Editing a nanobody against a Granulicella tundricola nucleotidyltransferase family protein

The target is a nucleotidyltransferase family protein from Granulicella tundricola.

Target sequence, possibly a single domain: MRKAVRVLAEHGIPSLVVGGYAVQEHGYARFTSDVDIVVPDVAAAMERLSISGFRVNPGSSMTLTDRVSKVEIDLLPGDGAVGPGPLMLPLPAVVSEEPTIATLRTLIEIKLSSYLGSPVSRLRDLADVIELIKANDLDESFALHEAVAGKFIEVLRDMRAEGNRSK

Starting nanobody, numbered sequentially like the target: QVQLVESGGGLVQAGGSLRLSCAASGYTSGIDTMGWFRQAPGKEREGVAAMDLFVGLTLYADSVKGRFTISRDKGKNTVYLQMDSLKPEDTATYYCAAITRISFVSNKVHWGQGTQVTVSS

Co-folded model of the target and the binder:
């Protein structure tokens, strides 16, 4: 992950880390094998990484593998849609050799939006949100985009009805 | 590839119970979620129950809440669907599904061959 971010920064490409690594950084330690990075221009980022020790995965326009560590990098377009509503992946603006991690608000917003688009196939995204709520002691005062705020309240209500019964 | 083996279907009287099982094998390290769908003749396939394999979060269709329970063996890619208080409306082919990640925004659904559940009145 650091190698990919450093290569992008050396070429003036802003980046934002999302997905399982960002979940870990916000206090839910779970295994993740892929690194998810939002960039303004996926094609440009793919090109720079492909000449800097990463192999483009066969048949893919958005994924690479570190030739040494075998870690997979998943590139995502800034302003790309996430789920059925109006929410978009943020357009990254920070160029840094140190990883820029999505805020807790952004991470929860994009995961809830993804879940609402396909609840069964995206159930892990909801599971991540529940664990992030626990890890950060979130409540109804946590501000979210209106497209997902109602679902967030529903999740909080369901957690209180279920989780607090078994201590 | 992921391979799914279902078992436990059959014929049962209304009010009765059945337990379905589904074991995933092959390339299983990427499975995030396992669950059950069903399809009755002339109807679309609908989701019945699902479980996230990391923390065990469950999801049920409203029509089966309180009657069906999804569960798993710890540390294995095997899920069960306990079906109680069965109704004739539950008659369908039940399909196991395993969900693997393609990217941050897309998944692949792997399907079993299906098992028939018939509930007689």
């Amino acid at each position: 992950m650091r190698k990919a971010v450093r290569v992008l920064a050396e070429h003036g490409i802003p980046s934002l880390v999302v997905g399982g690594y960002a979940v870990q950084e916000h206090g839910y330690a779970r295994f993740t094998s892929d690194v998810d990075i939002v960039v303004p221009d996926v094609a440009a980022a793919m090109e720079r990484l492909s000449i800097s020790g990463f192999r483009v995965n066969p048949g893919s326009s958005m994924t690479l593998t570190d030739r040494v560590s075998k870690v997979e990098i998943d590139l995502l377009p800034g302003d790309g849609a996430v789920g059925p509503g109006p929410l978009m992946l943020p357009l990254p603006a920070v160029v840094s050799e140190e990883p820029t991690i999505a805020t807790l608000r952004t991470l929860i917003e994009i995961k809830l939006s993804s879940y609402l688009g396909s609840p069964v196939s995206r159930l892990r995204d909801l599971a991540d949100v529940i664990e992030l709520i626990k890890a950060n002691d979130l409540d109804e005062s946590f501000a979210l985009h209106e497209a997902v705020a109602g679902k967030f309240i529903e999740v909080l209500r369901d957690m209180r009805a279920e989780g607090n019964r078994s201590k | 590839q992921v391979q799914l083996v279902e078992s436990g279907g059959g014929l049962v009287q209304a009010g009765g119970s059945l337990r379905l099982s589904c074991a995933a094998s092959g390339y299983t390290s990427g499975i995030d979620t396992m669950g059950w769908f069903r399809q009755a003749p002339g109807k679309e396939r609908e989701g019945v129950a699902a479980m996230d394999l990391f923390v065990g979060l469950t999801l049920y269709a409203d029509s089966v809440k309180g009657r069906f329970t999804i569960s798993r063996d710890k540390g294995k890619n095997t899920v069960y669907l306990q079906m109680d208080s069965l109704k004739p409306e539950d008659t369908a082919t039940y399909y196991c599904a395993a969900i693997t990640r393609i990217s941050f925004v897309s998944n692949k659904v792997h399907w079993g061959q299906g098992t028939q559940v018939t509930v007689s009145s």

All structures and binding changes described here are computed predictions, not experimental observations.

What happens when the nanobody has valine in place of both Ile99 and Ser106?

Result: Predicted binding is about the same, and the starting design stays. Val99 rests against the target's Ser121 as isoleucine does, and position 106 only grazes the target's Arg122 either way. The binder's Phe104 loses contact with the target's Ile110, at no evident net cost.

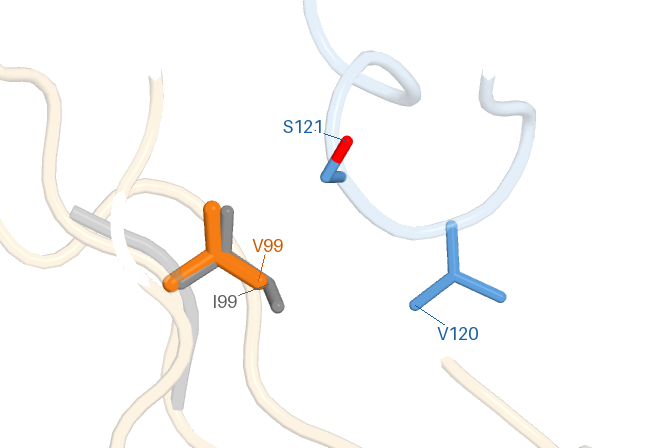
Valine in place of Ile99 near the target's Val120 and Ser121, with the old side chain gray, the new one orange and target residues blue. Throughout, dashed lines are the polar contacts of just the one model drawn; the description keeps to bonds found in a majority of the models.

How does a mutant fare with tyrosine in place of Phe54, phenylalanine in place of Ile99 and glutamine in place of Arg101?

Result: The edits are predicted to be tolerated, with no gain, and are not kept. Gln101 gives up salt bridges to the target's Asp34, Asp36 and Asp74 and lies against its Arg122 and Arg124. Tyr54 loses the target's Arg30, while Phe99 adds its Val120. New backbone hydrogen bonds from the binder's Ser103 and Ser106 to the target's Arg122 may help offset the losses.

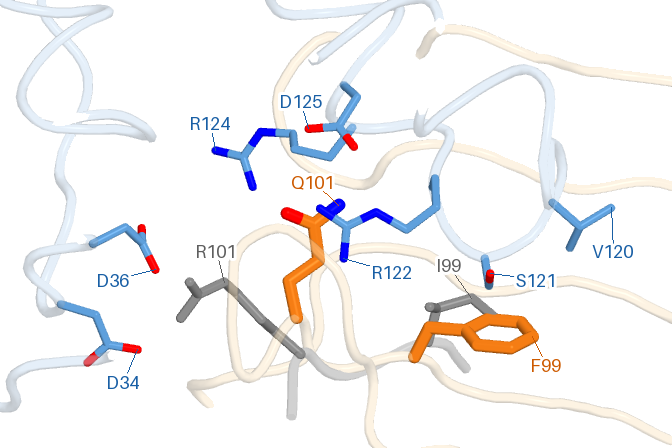
Glutamine in place of Arg101 and phenylalanine in place of Ile99, with the target's Asp34, Asp36, Val120, Arg122 and Arg124.

What about valine in place of Leu57, tyrosine in place of Arg101 and aspartate in place of Ser103?

Result: Predicted affinity is lower than for the starting design. The shorter Val57 keeps the target's Ala127 and Ile130 but no longer reaches its Leu123 and Leu126. Tyr101 trades the salt bridges for hydrogen bonds to the target's Arg122 and Asp125, and Asp103 brings a like charge close to the target's Asp74. Any of these could contribute.

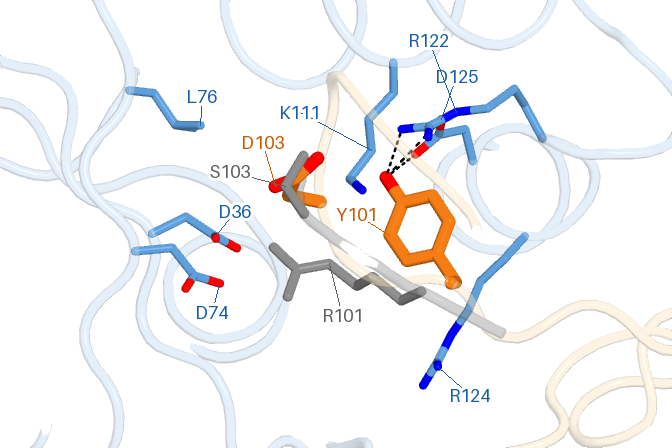
Tyrosine in place of Arg101 and aspartate in place of Ser103, with the target's Asp74, Arg122 and Asp125.

What follows from glutamine in place of Ala50, tryptophan in place of Phe54 and glycine in place of Ser103?

Result: Predicted binding is far weaker, and no reliable bound arrangement emerges. In the starting design, Ala50 sits against the target's Val120, and Phe54 against its Arg30 and Arg124. Larger side chains may crowd these CDR2 sites, and glycine may loosen CDR3, but there are no new contacts to check this against.

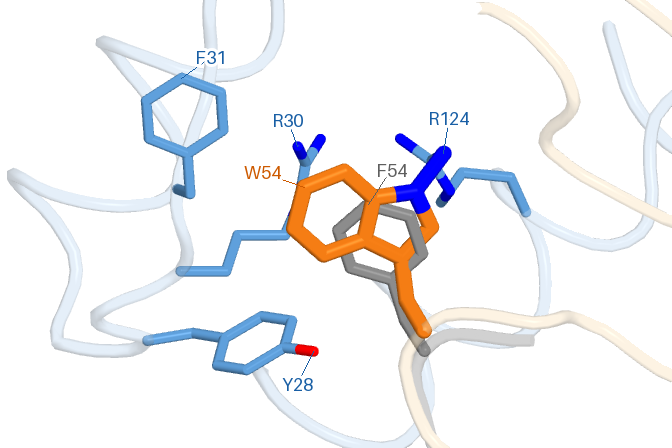
Tryptophan in place of Phe54, with the target's Tyr28, Arg30, Phe31 and Arg124.

How does the nanobody respond to glutamate in place of Leu57 and aspartate in place of Asn107?

Result: The pair is predicted to be severely damaging, and the mutant cannot be placed on the target with confidence. Leu57 normally covers the target's Leu123, Leu126, Ala127 and Ile130, a nonpolar helix face where burying a carboxylate should be costly. Asp107 may also disturb the hydrogen bonds that asparagine makes to the target's Ser121 and Arg122.

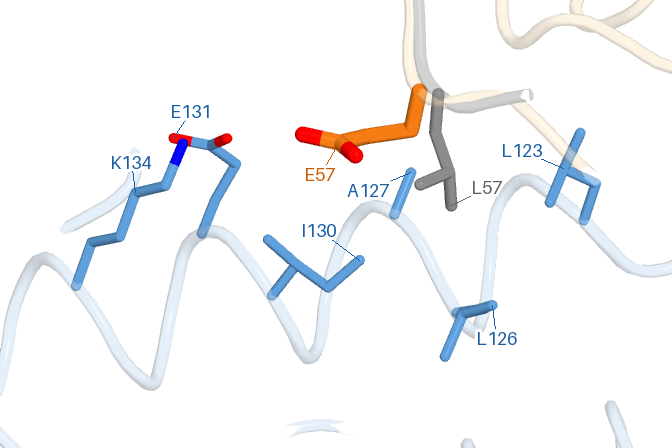
Glutamate in place of Leu57, with the target's Leu123, Leu126, Ala127 and Ile130.

What do arginine in place of Phe104 and glutamine in place of Ser106 do?

Result: Predicted affinity is much lower. Phe104 of CDR3 occupies a largely nonpolar site formed by the target's Val18, Gly19, Asp36, Leu76 and Ile110. Arginine loses Val18, Gly19 and Ile110 there and, despite a salt bridge to the target's Asp125, lies close to its positive Lys111 and Arg122. Lost packing and repulsion are likely causes, since Gln106 merely brushes the target's Ser60.

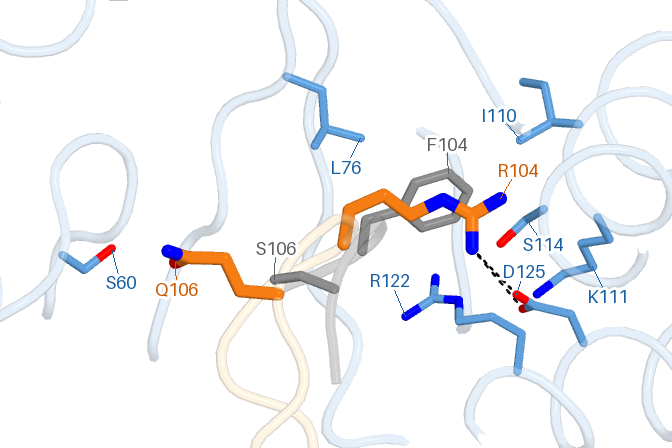
Arginine in place of Phe104 and glutamine in place of Ser106, with the target's Ser60, Lys111, Arg122 and Asp125.

What of a mutant with isoleucine in place of Thr33, valine in place of Ala50 and histidine in place of Ile99?

Result: Predicted binding is weaker, so the starting design remains the best design so far. Ile33 adds the target's Ser121 to its contact with Leu123, His99 adds the target's Val120, and Val50 still meets that same valine. The binder's Asp52 loses the target's Ala127, but the contacts do not clearly explain the decline.

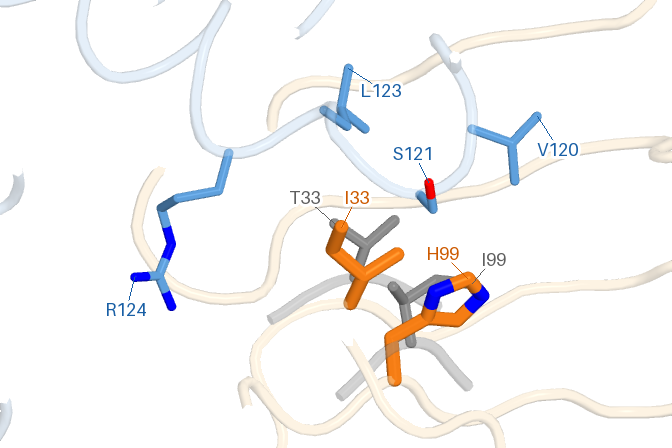
Isoleucine in place of Thr33 and histidine in place of Ile99, with the target's Val120, Ser121 and Leu123.

What happens with phenylalanine in place of Asp32 and tyrosine in place of Phe104?

Result: Predicted binding is stronger, and this mutant becomes the best design so far. Phe32 in CDR1 gives up a salt bridge to the target's Arg124 but still lies against it, as aromatic rings often do with arginine. Tyr104 keeps most of the old site, losing the target's Ile110 and adding a backbone hydrogen bond to its Asp74. The binder's Thr33 leaves the target's Leu123. Neither edit can be credited alone.

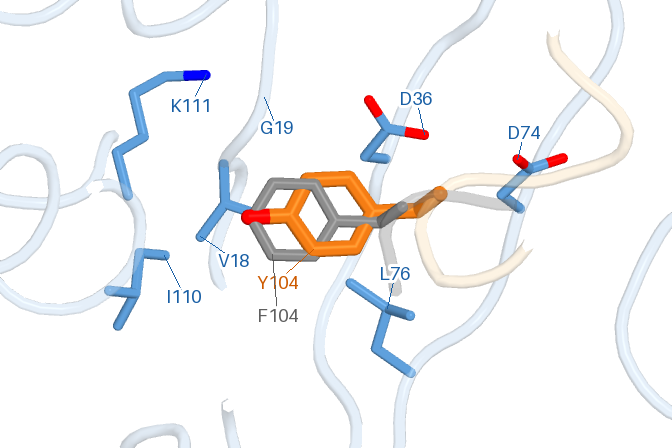
Tyrosine in place of Phe104, with the target's Val18, Gly19, Asp74, Leu76 and Ile110.

How does this design fare with valine in place of Ala50, serine in place of Asp52 and asparagine in place of Leu57?

Result: Predicted affinity is far lower, with no trustworthy model of the complex, and the edits are dropped. The original CDR2 residues together cover the target's Val120 and the helix face from Leu123 to Ile130. Polar asparagine plausibly suits that face poorly, though the other edits may share the blame.

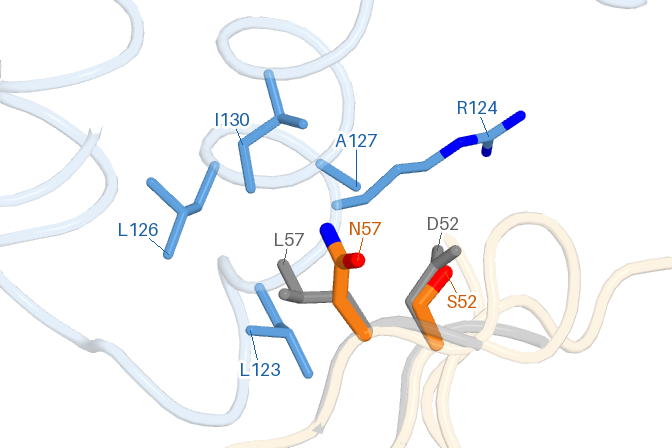
Asparagine in place of Leu57 and serine in place of Asp52, overlaid on the earlier design's pose beside the target's Leu123, Ala127 and Ile130.

What about tyrosine in place of Phe54 and arginine in place of Tyr104?

Result: These edits are predicted to be very damaging and are discarded. Arg104 again loses the target's Val18 and Gly19 and approaches its Lys111 and Arg122 while pairing with its Asp125. Position 54 moves from the target's Arg124 to its Tyr28 and Arg30. A large loss repeated with a different partner edit points toward the arginine.

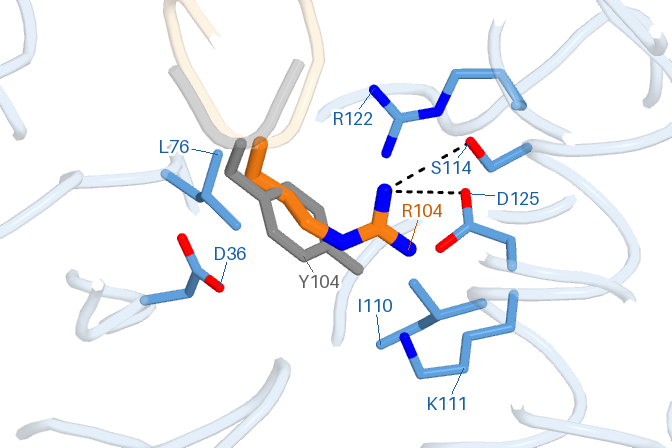
Arginine in place of Tyr104, with the target's Leu76, Lys111, Arg122 and Asp125.

What comes of tryptophan in place of Ile99 and tyrosine in place of Asn107?

Result: Predicted binding is weaker than for the best design so far. Both new residues touch and hydrogen-bond to the target's Ser121, while Asn107's bond to that serine's backbone goes and the binder's Ala50 loses the target's Val120. Two bulky rings may crowd this target loop.

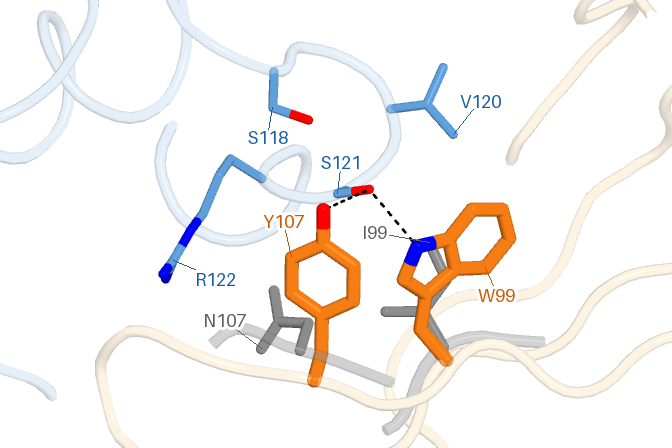
Tryptophan in place of Ile99 and tyrosine in place of Asn107, with the target's Val120, Ser121 and Arg122.

How about threonine in place of Val55, phenylalanine in place of Tyr104 and leucine in place of Asn107?

Result: The combination is predicted to be advantageous, and all three edits are carried forward. Phe104 makes the same contacts as tyrosine, suggesting the hydroxyl is dispensable. Leu107 exchanges a hydrogen bond for packing against the target's Ser121 and Arg122, while Thr55 eases away from its Glu131. The binder's Asp52 gains a salt bridge to the target's Arg124, and its Val105 a backbone hydrogen bond to the target's Arg122. Meanwhile its Phe54 swaps the target's Arg124 for Tyr28, and its Ala50 loosens from the target's Val120. Which edit drives the gain is unresolved.

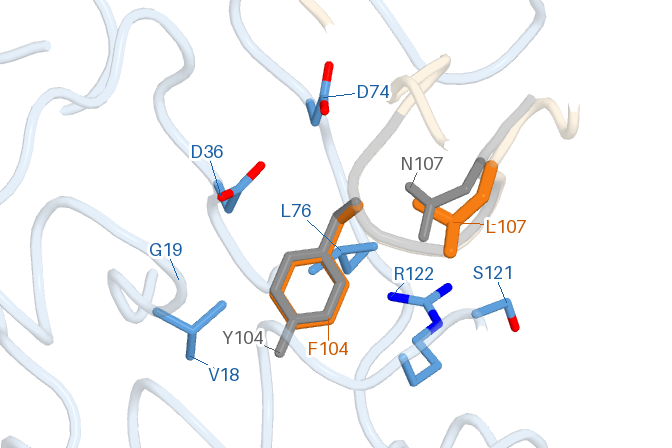
Phenylalanine in place of Tyr104 and leucine in place of Asn107, with the target's Val18, Leu76, Ser121 and Arg122.

What do valine in place of Ala50, proline in place of Leu57 and methionine in place of Ile99 bring?

Result: Predicted binding is much weaker, the mutant's position on the target is uncertain, and nothing is kept. Proline removes the leucine that spans the target's helix from Leu123 to Ile130 and may distort the CDR2 backbone. The other edits, near the target's Val120 and Ser121, cannot be judged separately.

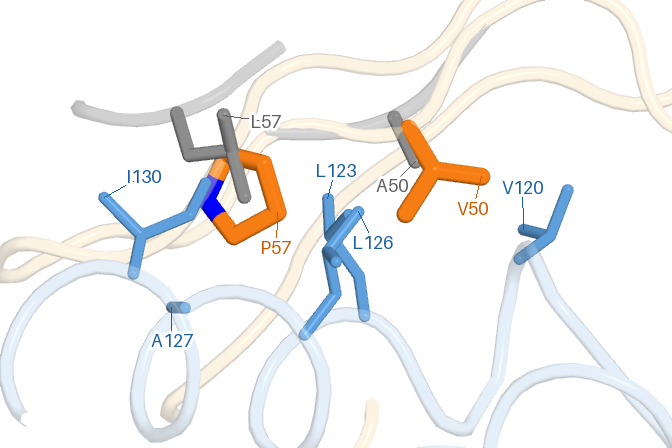
Proline in place of Leu57 and valine in place of Ala50, overlaid on the earlier design's pose beside the target's Val120, Leu123 and Ile130.

What is the effect of aspartate in place of Phe54 and threonine in place of Val109?

Result: Predicted affinity is essentially unchanged, so the best design so far stands. Asp54 leaves the ring's contacts with the target's Tyr28 and Arg30 and rests against its Arg124, without a salt bridge. Thr109 only skims the target's Ser121, where valine has no consistent contact.

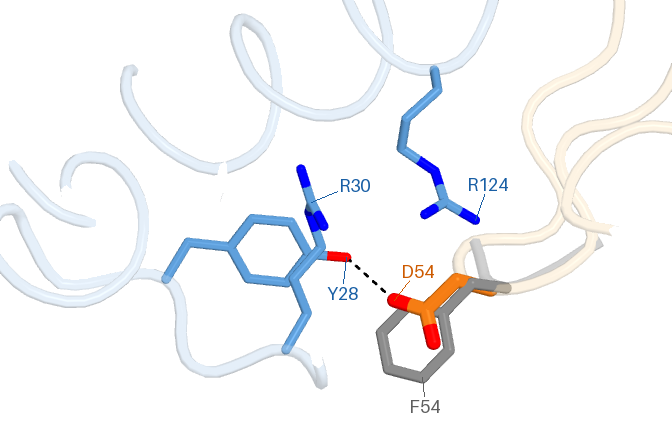
Aspartate in place of Phe54, with the target's Tyr28, Arg30 and Arg124.

What is the effect of aspartate in place of Phe54 and phenylalanine in place of Ser106?

Result: Predicted affinity is higher, and both edits are kept. Here Asp54 forms a salt bridge with the target's Arg124, while Phe106, like serine, hardly meets its Arg122. The binder's Ala50 regains the target's Val120, and its Leu59 adds the target's Tyr115. The binder's Arg101 switches a salt bridge from the target's Asp36 to Glu72, and its Phe104 loses contacts with the target's Asp36 and Asp74. Because Asp54 brings no gain alongside Thr109, Phe106 may help indirectly, perhaps by shaping CDR3.

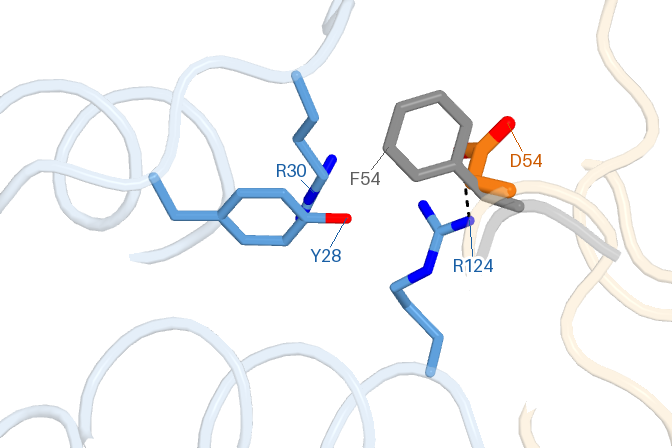
Aspartate in place of Phe54, shown beside the target's Tyr28, Arg30 and Arg124.

How does a mutant fare with methionine in place of Ala50, alanine in place of Asp52 and glutamate in place of Leu59?

Result: Predicted binding is far weaker, and the edits are dropped. The nanobody shifts on the target, and none of the edited residues holds a stable contact. Their grip on the target's Tyr115, Pro119, Val120, Leu123 and Ala127 is gone, as is the Asp52 salt bridge to its Arg124. The binder's Phe32, Ile102 and Val105 lose contacts too. Added bulk, a charge on a nonpolar patch and the lost ion pair could each contribute.

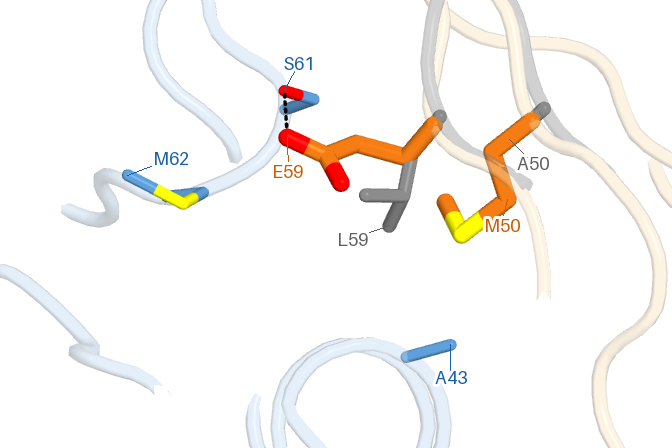
Glutamate in place of Leu59 and methionine in place of Ala50, with the old binder overlaid on the new pose near the target's Ala43, Ser61 and Met62.

Which design is best overall? It differs from the start by Phe32, Asp54, Thr55, Phe106 and Leu107. Its predicted binding is far stronger than the starting design's, and its interface is modelled with confidence.

Final sequence: QVQLVESGGGLVQAGGSLRLSCAASGYTSGIFTMGWFRQAPGKEREGVAAMDLDTGLTLYADSVKGRFTISRDKGKNTVYLQMDSLKPEDTATYYCAAITRISFVFLKVHWGQGTQVTVSS

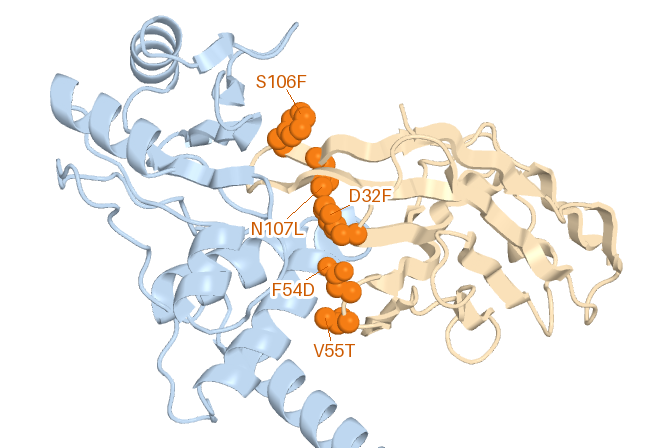
The whole final complex, with the target pale blue, the binder pale orange and side chains that differ from the start as orange spheres.

What does this target want from a binder? The predictions favor nonpolar cover for the target's loop and helix from Pro119 to Ile130, supplied by the binder's Phe37, a small Ala50, Leu57, Leu59 and Leu107. They favor an aromatic ring at binder position 104, next to the target's Val18 and Leu76. Around the target's Arg124, they favor the binder's Phe32 together with acidic Asp52 and Asp54. The binder's Arg101 complements the target's Asp34, Glu72 and Asp74, although glutamine is tolerated there in one combination.

The predictions argue against arginine at binder position 104 and against shortening Leu57 or making it polar. Mutants that enlarge Ala50, put a charge at 59, or pair large rings at 99 and 107 also fare poorly. Since every mutant combines edits, these preferences for single positions remain inferences.